# Shaping a minibinder against a DUF503 protein

The starting design was a helical minibinder of 94 residues that laid its second helix across a helix and a neighbouring strand region of the target, a DUF503 domain-containing protein from a Syntrophomonadaceae bacterium. All structures here were computed, and every effect comes from a model's assessment of the interface, not from experiment.

Target sequence: MFVAYGKAEIYLPYSQSLKDKRMLVKGVIDRLRKRFSISVAEIDCHELRQRSIIGFSLVSHQNRDLENFLHVIEETLYFYSDQMEITSFHYEINDVFTP

Starting binder sequence: MLSEAEVDAMIAEVQRLASEALDENAGNSSQATRNAAFQGANVMRRHGLTGDKSLFYDRAMAAGREGLDAVREFLRTDLRPTVEEILEARRRAQ

The two are predicted to dock like this:
């Protein structure tokens, strides 16, 4: 079984309030959830108006499904690139059940 | 809208910050390429290049499938033509 998990660190240069930040972050999360059944949430920086950390995970029997998952995340984040910066993107892929 | 000098500065900063992202993530070629592409988009936005930058993203990721050396070569040789194509496409859409 393959597991992908990771996080994206985000800077929101135009956000002027926690409400602005939360609305944008919710939009990103909602868009990700529409494309795949994934676990995704804001995992840190909850009280910062211009920063967010979004965590994610997915399991699959095939490694290629995880590459598609990473592509969906990238594409979604890139769609928002005029409104935010991705300052760091980290992930790991682990095979939990090796032959 | 962007002057020649502004484009030169943007390209230089993309080259610097994307290369730093590659170096910081060199243990994972796919992750390094993704971080470099994000840094390029960040820099382009900061320099006023907004809107569709998919040509840059697509070409960076294509280079990354060949390995990190291919991404470094893309940044060195193909970045400027790619940015110029994006700017030309914006002019034509107006």
């Amino acid at each position: 079984m393959f597991v992908a998990y990771g996080k994206a660190e985000i800077y929101l240069p135009y956000s002027q309030s926690l409400k602005d930040k939360r609305m944008l972050v919710k939009g990103v999360i909602d868009r990700l959830r529409k494309r795949f059944s994934i676990s995704v949430a804001e995992i840190d920086c909850h009280e910062l108006r211009q920063r967010s950390i979004i965590g994610f995970s997915l399991v699959s029997h095939q490694n290629r499904d995880l590459e598609n998952f990473l592509h969906v995340i990238e594409e979604t984040l890139y769609f928002y690139s005029d409104q935010m910066e991705i300052t760091s993107f980290h992930y790991e892929i682990n095979d939990v059940f090796t032959p | 809208m962007l002057s020649e000098a502004e484009v030169d500065a943007m390209i230089a900063e993309v080259q610097r910050l994307a290369s730093e992202a590659l170096d910081e993530n060199a243990g994972n070629s796919s992750q390094a390429t993704r971080n470099a592409a994000f840094q390029g988009a960040n820099v382009m936005r900061r320099h006023g290049l907004t809107g569709d930058k998919s040509l840059f993203y697509d070409r960076a990721m294509a280079a990354g499938r060949e390995g990190l050396d291919a991404v470094r070569e893309f940044l060195r040789t193909d970045l400027r033509p790619t940015v110029e194509e994006i700017l030309e496409a914006r002019r034509r859409a107006q």

Along the binder's second helix, Gln31, Asn35 and Asn42 hydrogen-bonded to the target's backbone, Phe38 sat in a largely hydrophobic patch, and Arg34, Arg45 and Arg46 paired with glutamates. The following loop met the target's Asp82, and the third helix reached its Glu74 and Tyr78. Each step was compared with the baseline, the best design up to that point.

## Step 1: N25S, S30N and F38E

The binder's Asn25 and Ser30 hydrogen-bonded to the target's His90 and Tyr91, respectively, while Phe38 lay against its Glu74, Leu77, Ile86 and Phe89. Together, the changes were predicted to be strongly deleterious. The variant could not be placed reliably. A carboxylate in a greasy patch beside Glu74 is a plausible cause, though it was not tested alone.

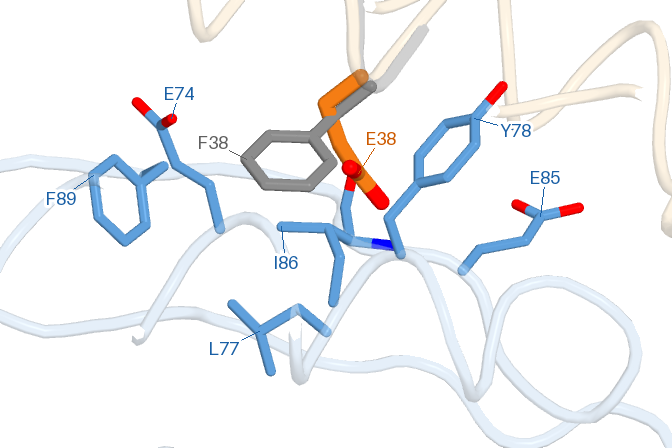
F38E laid onto the earlier design's pose near Glu74, Leu77, Ile86 and Phe89, with the old side chain gray, the new one orange and target residues blue. Here and below, any dashes link polar atoms that lie close in one sampled model; only those that persist from model to model count as bonds in the text.

## Step 2: Q39T

The binder's Gln39 only grazed the target's Ile86 and Thr87. The variant was a much poorer predicted binder. Thr39 made no lasting contact, although the binder's Gln31 gained a hydrogen bond to the target's His90. The contacts do not explain so large an effect, but β-branched threonine may suit the helix less well.

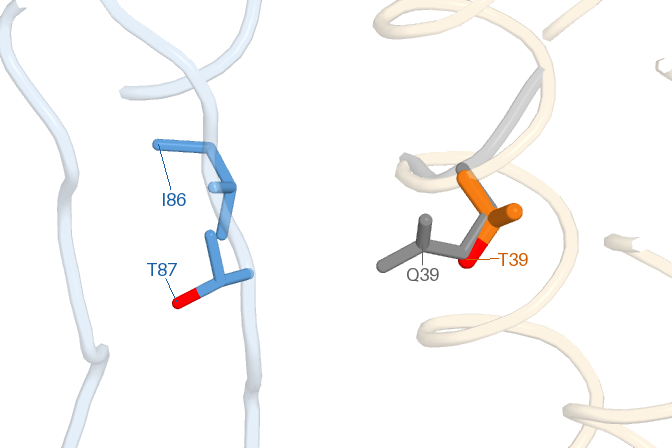
Q39T beside the target's Ile86 and Thr87.

## Step 3: K53Y

In the binder's loop, Lys53 formed a salt bridge with the target's Asp82 and met Tyr78 through packing and a backbone hydrogen bond. Tyrosine here was predicted to be highly deleterious. No dependable pose emerged, perhaps because a bulky, neutral ring cannot replace the charge pairing.

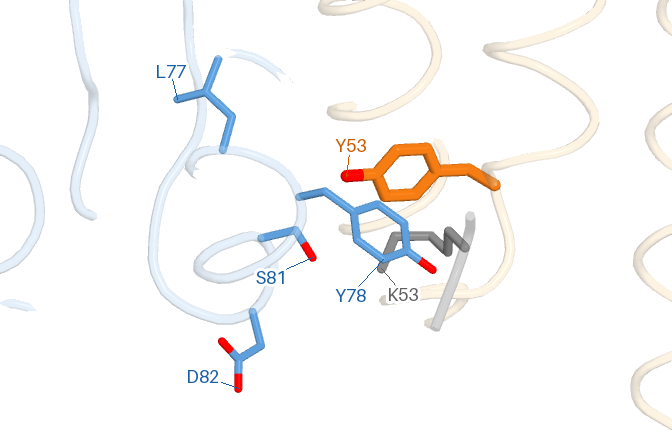
K53Y with the target's Tyr78, Ser81 and Asp82.

## Step 4: Q31Y

The binder's Gln31 rested against the target's His90 and Tyr91 and hydrogen-bonded to the latter's backbone. This change gave a far poorer predicted binder, with an uncertain placement. Tyrosine probably could not reproduce the amide's fit against the strand.

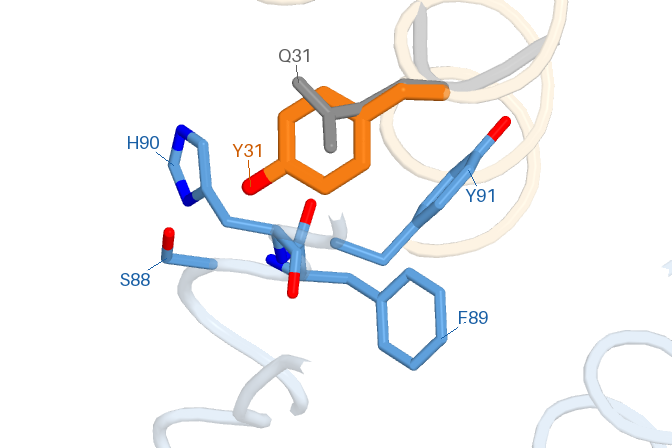
Q31Y laid onto the earlier design's pose near the target's Phe89, His90 and Tyr91.

## Step 5: F38L, N42H and Y57I

Besides Phe38 in its patch, this step altered the binder's Asn42, which touched the target's Glu85 and bonded to the Ile86 backbone, and Tyr57, which contacted Glu74 and Tyr78. The combination was predicted to be severely deleterious. The model found no convincing arrangement. Losing two aromatic rings and an amide may have weakened several anchors at once.

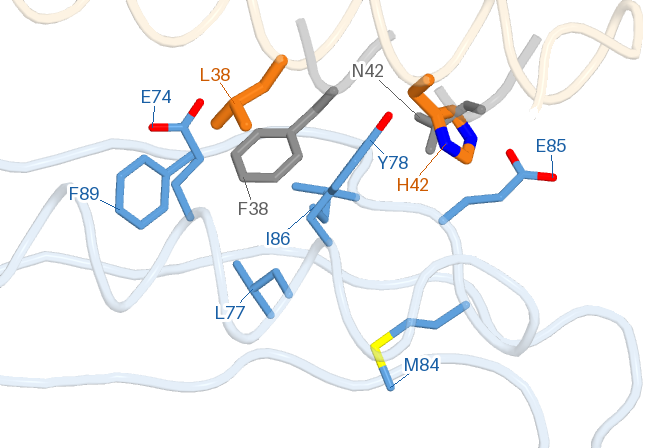
F38L and N42H near the target's Leu77, Glu85, Ile86 and Phe89.

## Step 6: S29P, M61R and T77E

The binder's Ser29 and Thr77 had no persistent target contacts, and Met61 just brushed the target's Glu74. These changes were predicted to be beneficial, and all three entered the baseline.

Arg61 now lay against the target's His71, while Pro29 and Glu77 stayed out of contact. The binder's Ala41 and Lys53 lost their contacts with the target's Tyr78. Arginine may suit this acidic neighbourhood, and proline may stabilize the start of the second helix, but neither can be credited separately.

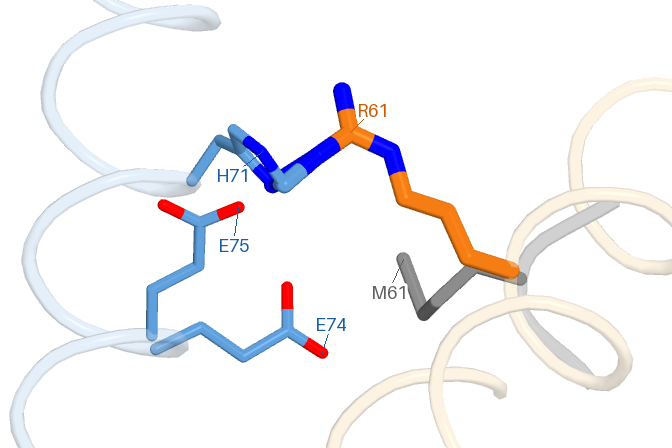
M61R near the target's His71, Glu74 and Glu75.

## Step 7: R34G, F38K and R45H

In the new baseline, the binder's Arg34 paired with the target's Glu74, touched Phe89 and hydrogen-bonded to Tyr91. Phe38 also reached the target's Tyr78, and Arg45 engaged its Tyr14, Asp82 and Glu85. Replacing all three produced a much poorer predicted binder with no trustworthy pose. Helix-weakening glycine, a charge in the hydrophobic patch and a lost salt bridge could each have contributed.

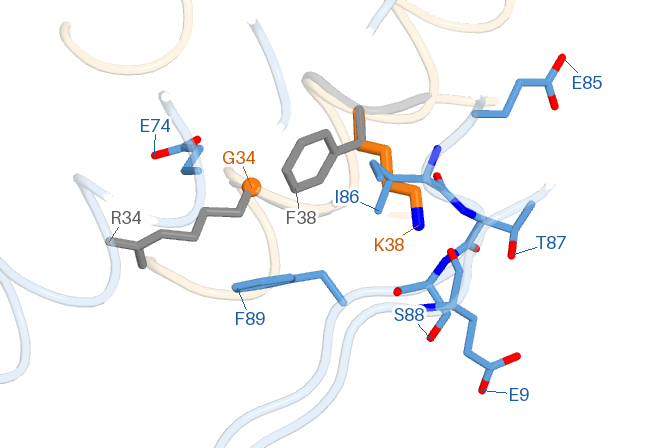
F38K and R34G laid onto the earlier design's pose near the target's Glu74, Ile86 and Phe89.

## Step 8: R34S, F38R and R61K

The binder's Arg34 and Phe38 shared the target's Glu74 and Phe89, while Arg61 leaned on its His71. The prediction for this set was strongly deleterious. The binding mode was unresolved, possibly because serine covered little surface and arginine brought charge among hydrophobic groups.

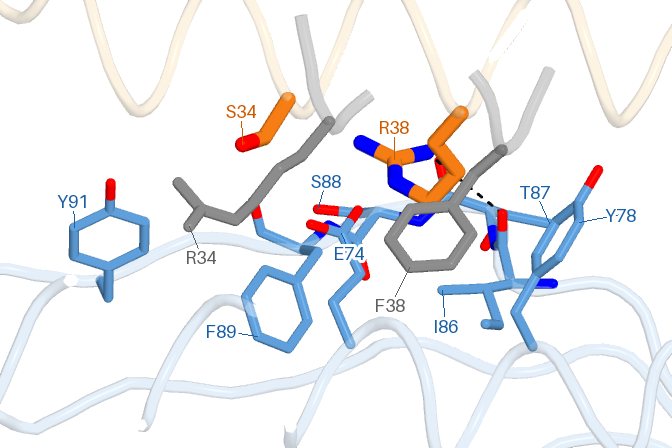
F38R and R34S near the target's Glu74, Ile86, Phe89 and Tyr91.

## Step 9: Q31E, F38Y and R45K

The binder's Gln31 bonded to the target's Tyr91, Phe38 filled the central patch, and Arg45 paired with the target's Glu85. The resulting variant was a far poorer predicted binder and could not be positioned with confidence. Though conservative, these changes removed an amide donor, added a hydroxyl and shortened a cationic side chain, any of which might matter.

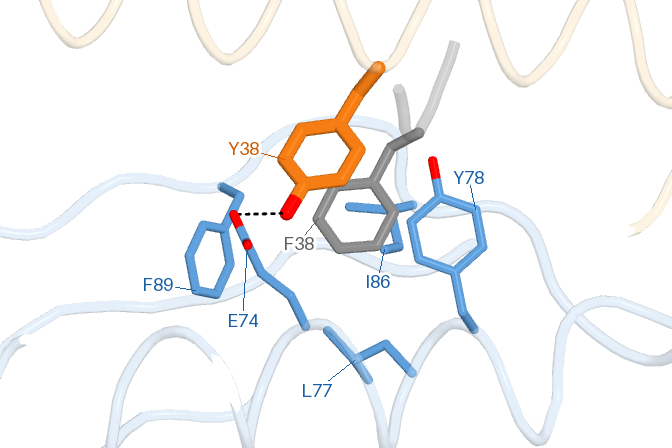
F38Y among the target's Glu74, Leu77, Tyr78, Ile86 and Phe89.

## Step 10: R34M

The binder's Arg34 still held its salt bridge to the target's Glu74, its hydrogen bond to Tyr91 and its contact with Phe89. Methionine was predicted to be strongly beneficial and was carried forward.

Met34 nestled among the target's Leu70, His71, Glu74, Phe89 and Tyr91, and the binder's Ala41 regained contact with the target's Tyr78. A flexible, nonpolar side chain apparently suited this partly hydrophobic site well enough to outweigh the lost salt bridge.

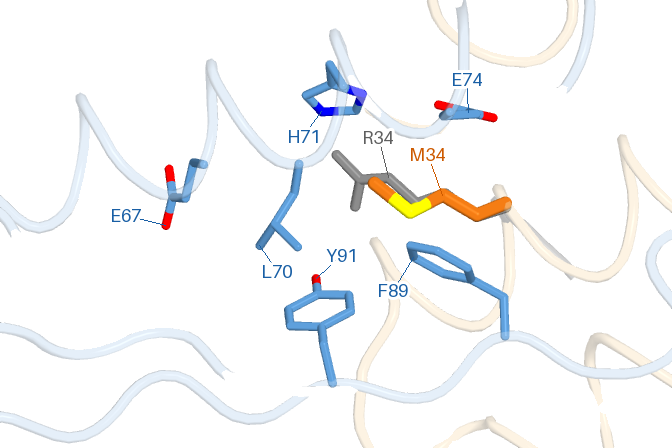
R34M with the target's Leu70, His71, Glu74, Phe89 and Tyr91.

## Step 11: N42S, R45M and R61E

The binder's Asn42 bonded to the target's Ile86 backbone, Arg45 engaged its Pro13, Tyr14, Asp82 and Glu85, and Arg61 bonded to its His71. This trio was predicted to be highly deleterious.

Ser42 lost the backbone bond, and Met45 kept only packing against Asp82 and Glu85. Glu61 retained the His71 bond but approached the like-charged Glu74. Lost polar contacts and repulsion probably combined.

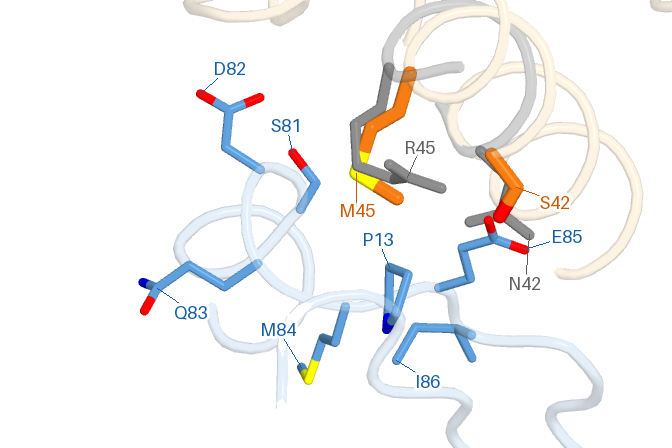
R45M and N42S near the target's Pro13, Asp82, Glu85 and Ile86.

## Step 12: A41D

The binder's small Ala41 sat against the target's Tyr78. Aspartate made for a much poorer predicted binder. It scarcely reached Tyr78 and Ser81, and despite new hydrogen bonds elsewhere, the binder's Met34 lost the target's Leu70 and His71. A charge beside the aromatic ring may have shifted the helix.

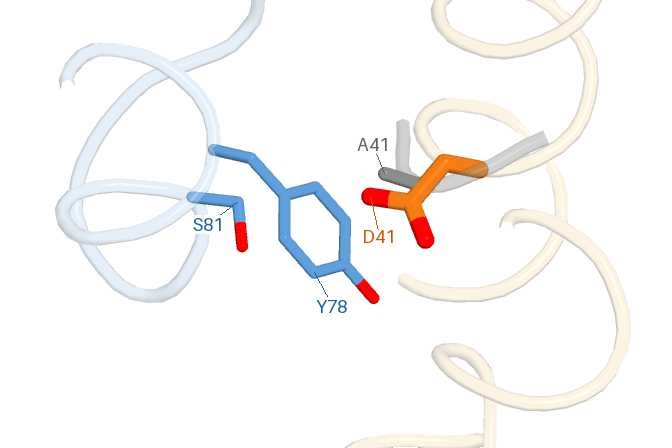
A41D beside the target's Tyr78 and Ser81.

## Step 13: S30Y

The binder's Ser30 hydrogen-bonded to the target's Tyr91. The change was predicted to be deleterious. Tyr30 lay against Tyr91 and bonded to the target's Glu74, but the binder's Met34 lost its contacts with Leu70, His71 and Tyr91. The ring seems to have gained contacts at its neighbour's expense.

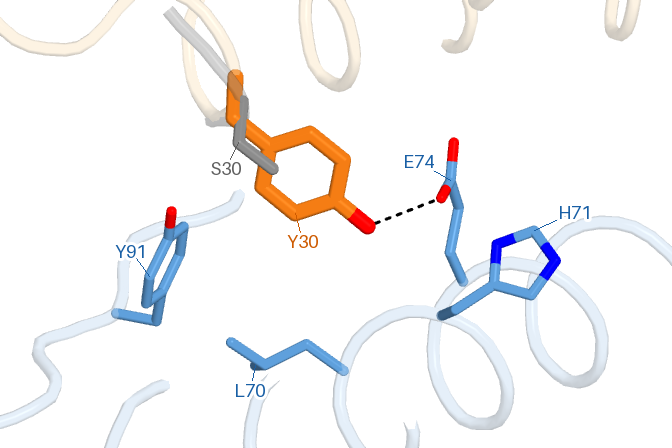
S30Y near the target's Leu70, His71, Glu74 and Tyr91.

## Step 14: T50R

Thr50, in the binder's loop, touched the target's Asp82. Arginine was predicted to be about neutral, and the baseline stood. Arg50 kept that contact without forming a salt bridge, which may be why its charge added nothing.

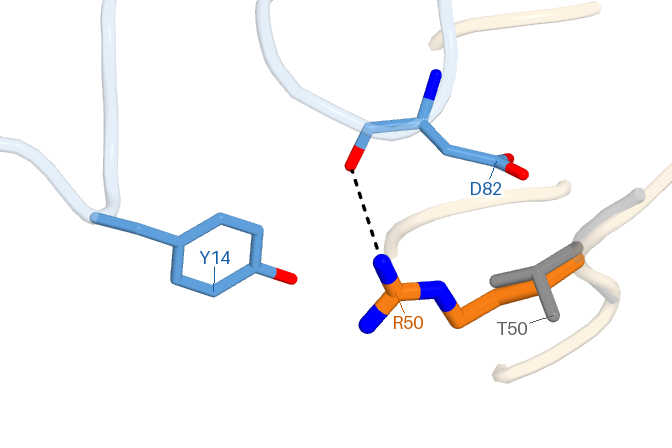
T50R near the target's Tyr14 and Asp82.

## Step 15: F38M

The binder's Phe38 spanned the target's Glu74, Leu77, Ile86 and Phe89. With methionine, the design was a far poorer predicted binder. Met38 reached only Ile86 and Phe89, and the binder's Met34 lost the target's Tyr91. This single change suggests that the patch needs the ring's breadth as well as its hydrophobicity.

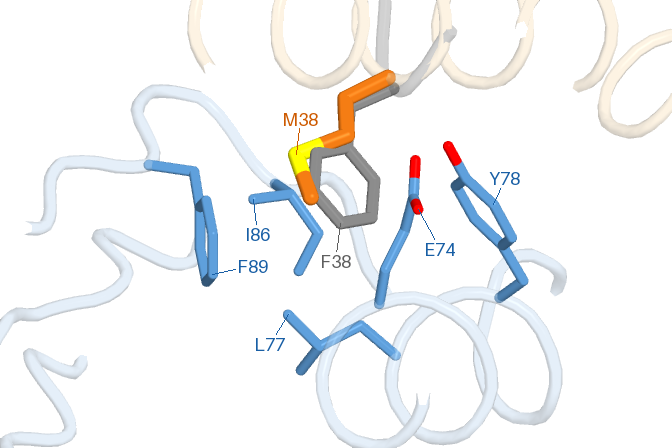
F38M with the target's Glu74, Leu77, Ile86 and Phe89.

## Step 16: M34Y

The binder's Met34 contacted the target's Leu70, His71, Glu74, Phe89 and Tyr91. Tyrosine was predicted to be deleterious. It kept those contacts except His71, so a rigid ring may fit the site less closely than methionine.

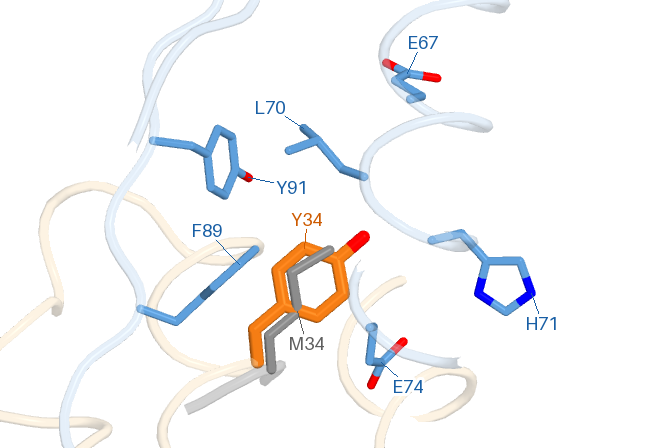
M34Y among the target's Leu70, His71, Glu74, Phe89 and Tyr91.

## The final design

The best design came from step 10 and carried S29P, R34M, M61R and T77E. It was a far better predicted binder than the start, with a confidently modelled interface.

Final binder sequence: MLSEAEVDAMIAEVQRLASEALDENAGNPSQATMNAAFQGANVMRRHGLTGDKSLFYDRARAAGREGLDAVREFLREDLRPTVEEILEARRRAQ

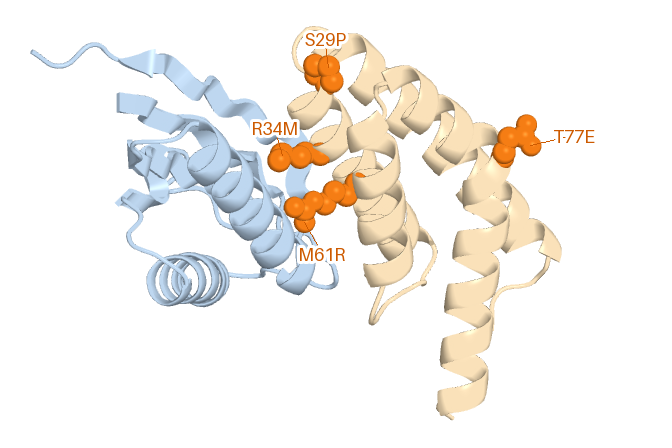
The final complex, with the target pale blue, the binder pale orange and side chains that differ from the start as orange spheres.

## What this target wants

The predictions favor a hydrophobic centre on the binder's second helix: broad, aromatic Phe38 over the target's Leu77, Ile86 and Phe89, flexible Met34 between its Leu70 and Tyr91, and small Ala41 against its Tyr78.

Around that centre, they favor keeping the binder's Gln31, Asn35 and Asn42 amides along the target's backbone, and Arg45 and Lys53 opposite its Glu85 and Asp82. The binder's Arg61 beside the target's His71 also appears suitable. The evidence for positions 42, 45 and 61 comes only from combined changes, and position 35 was never varied.

The predictions argue against replacing the binder's Phe38, placing tyrosine at 30, 31, 34 or 53, or introducing aspartate at 41 or threonine at 39.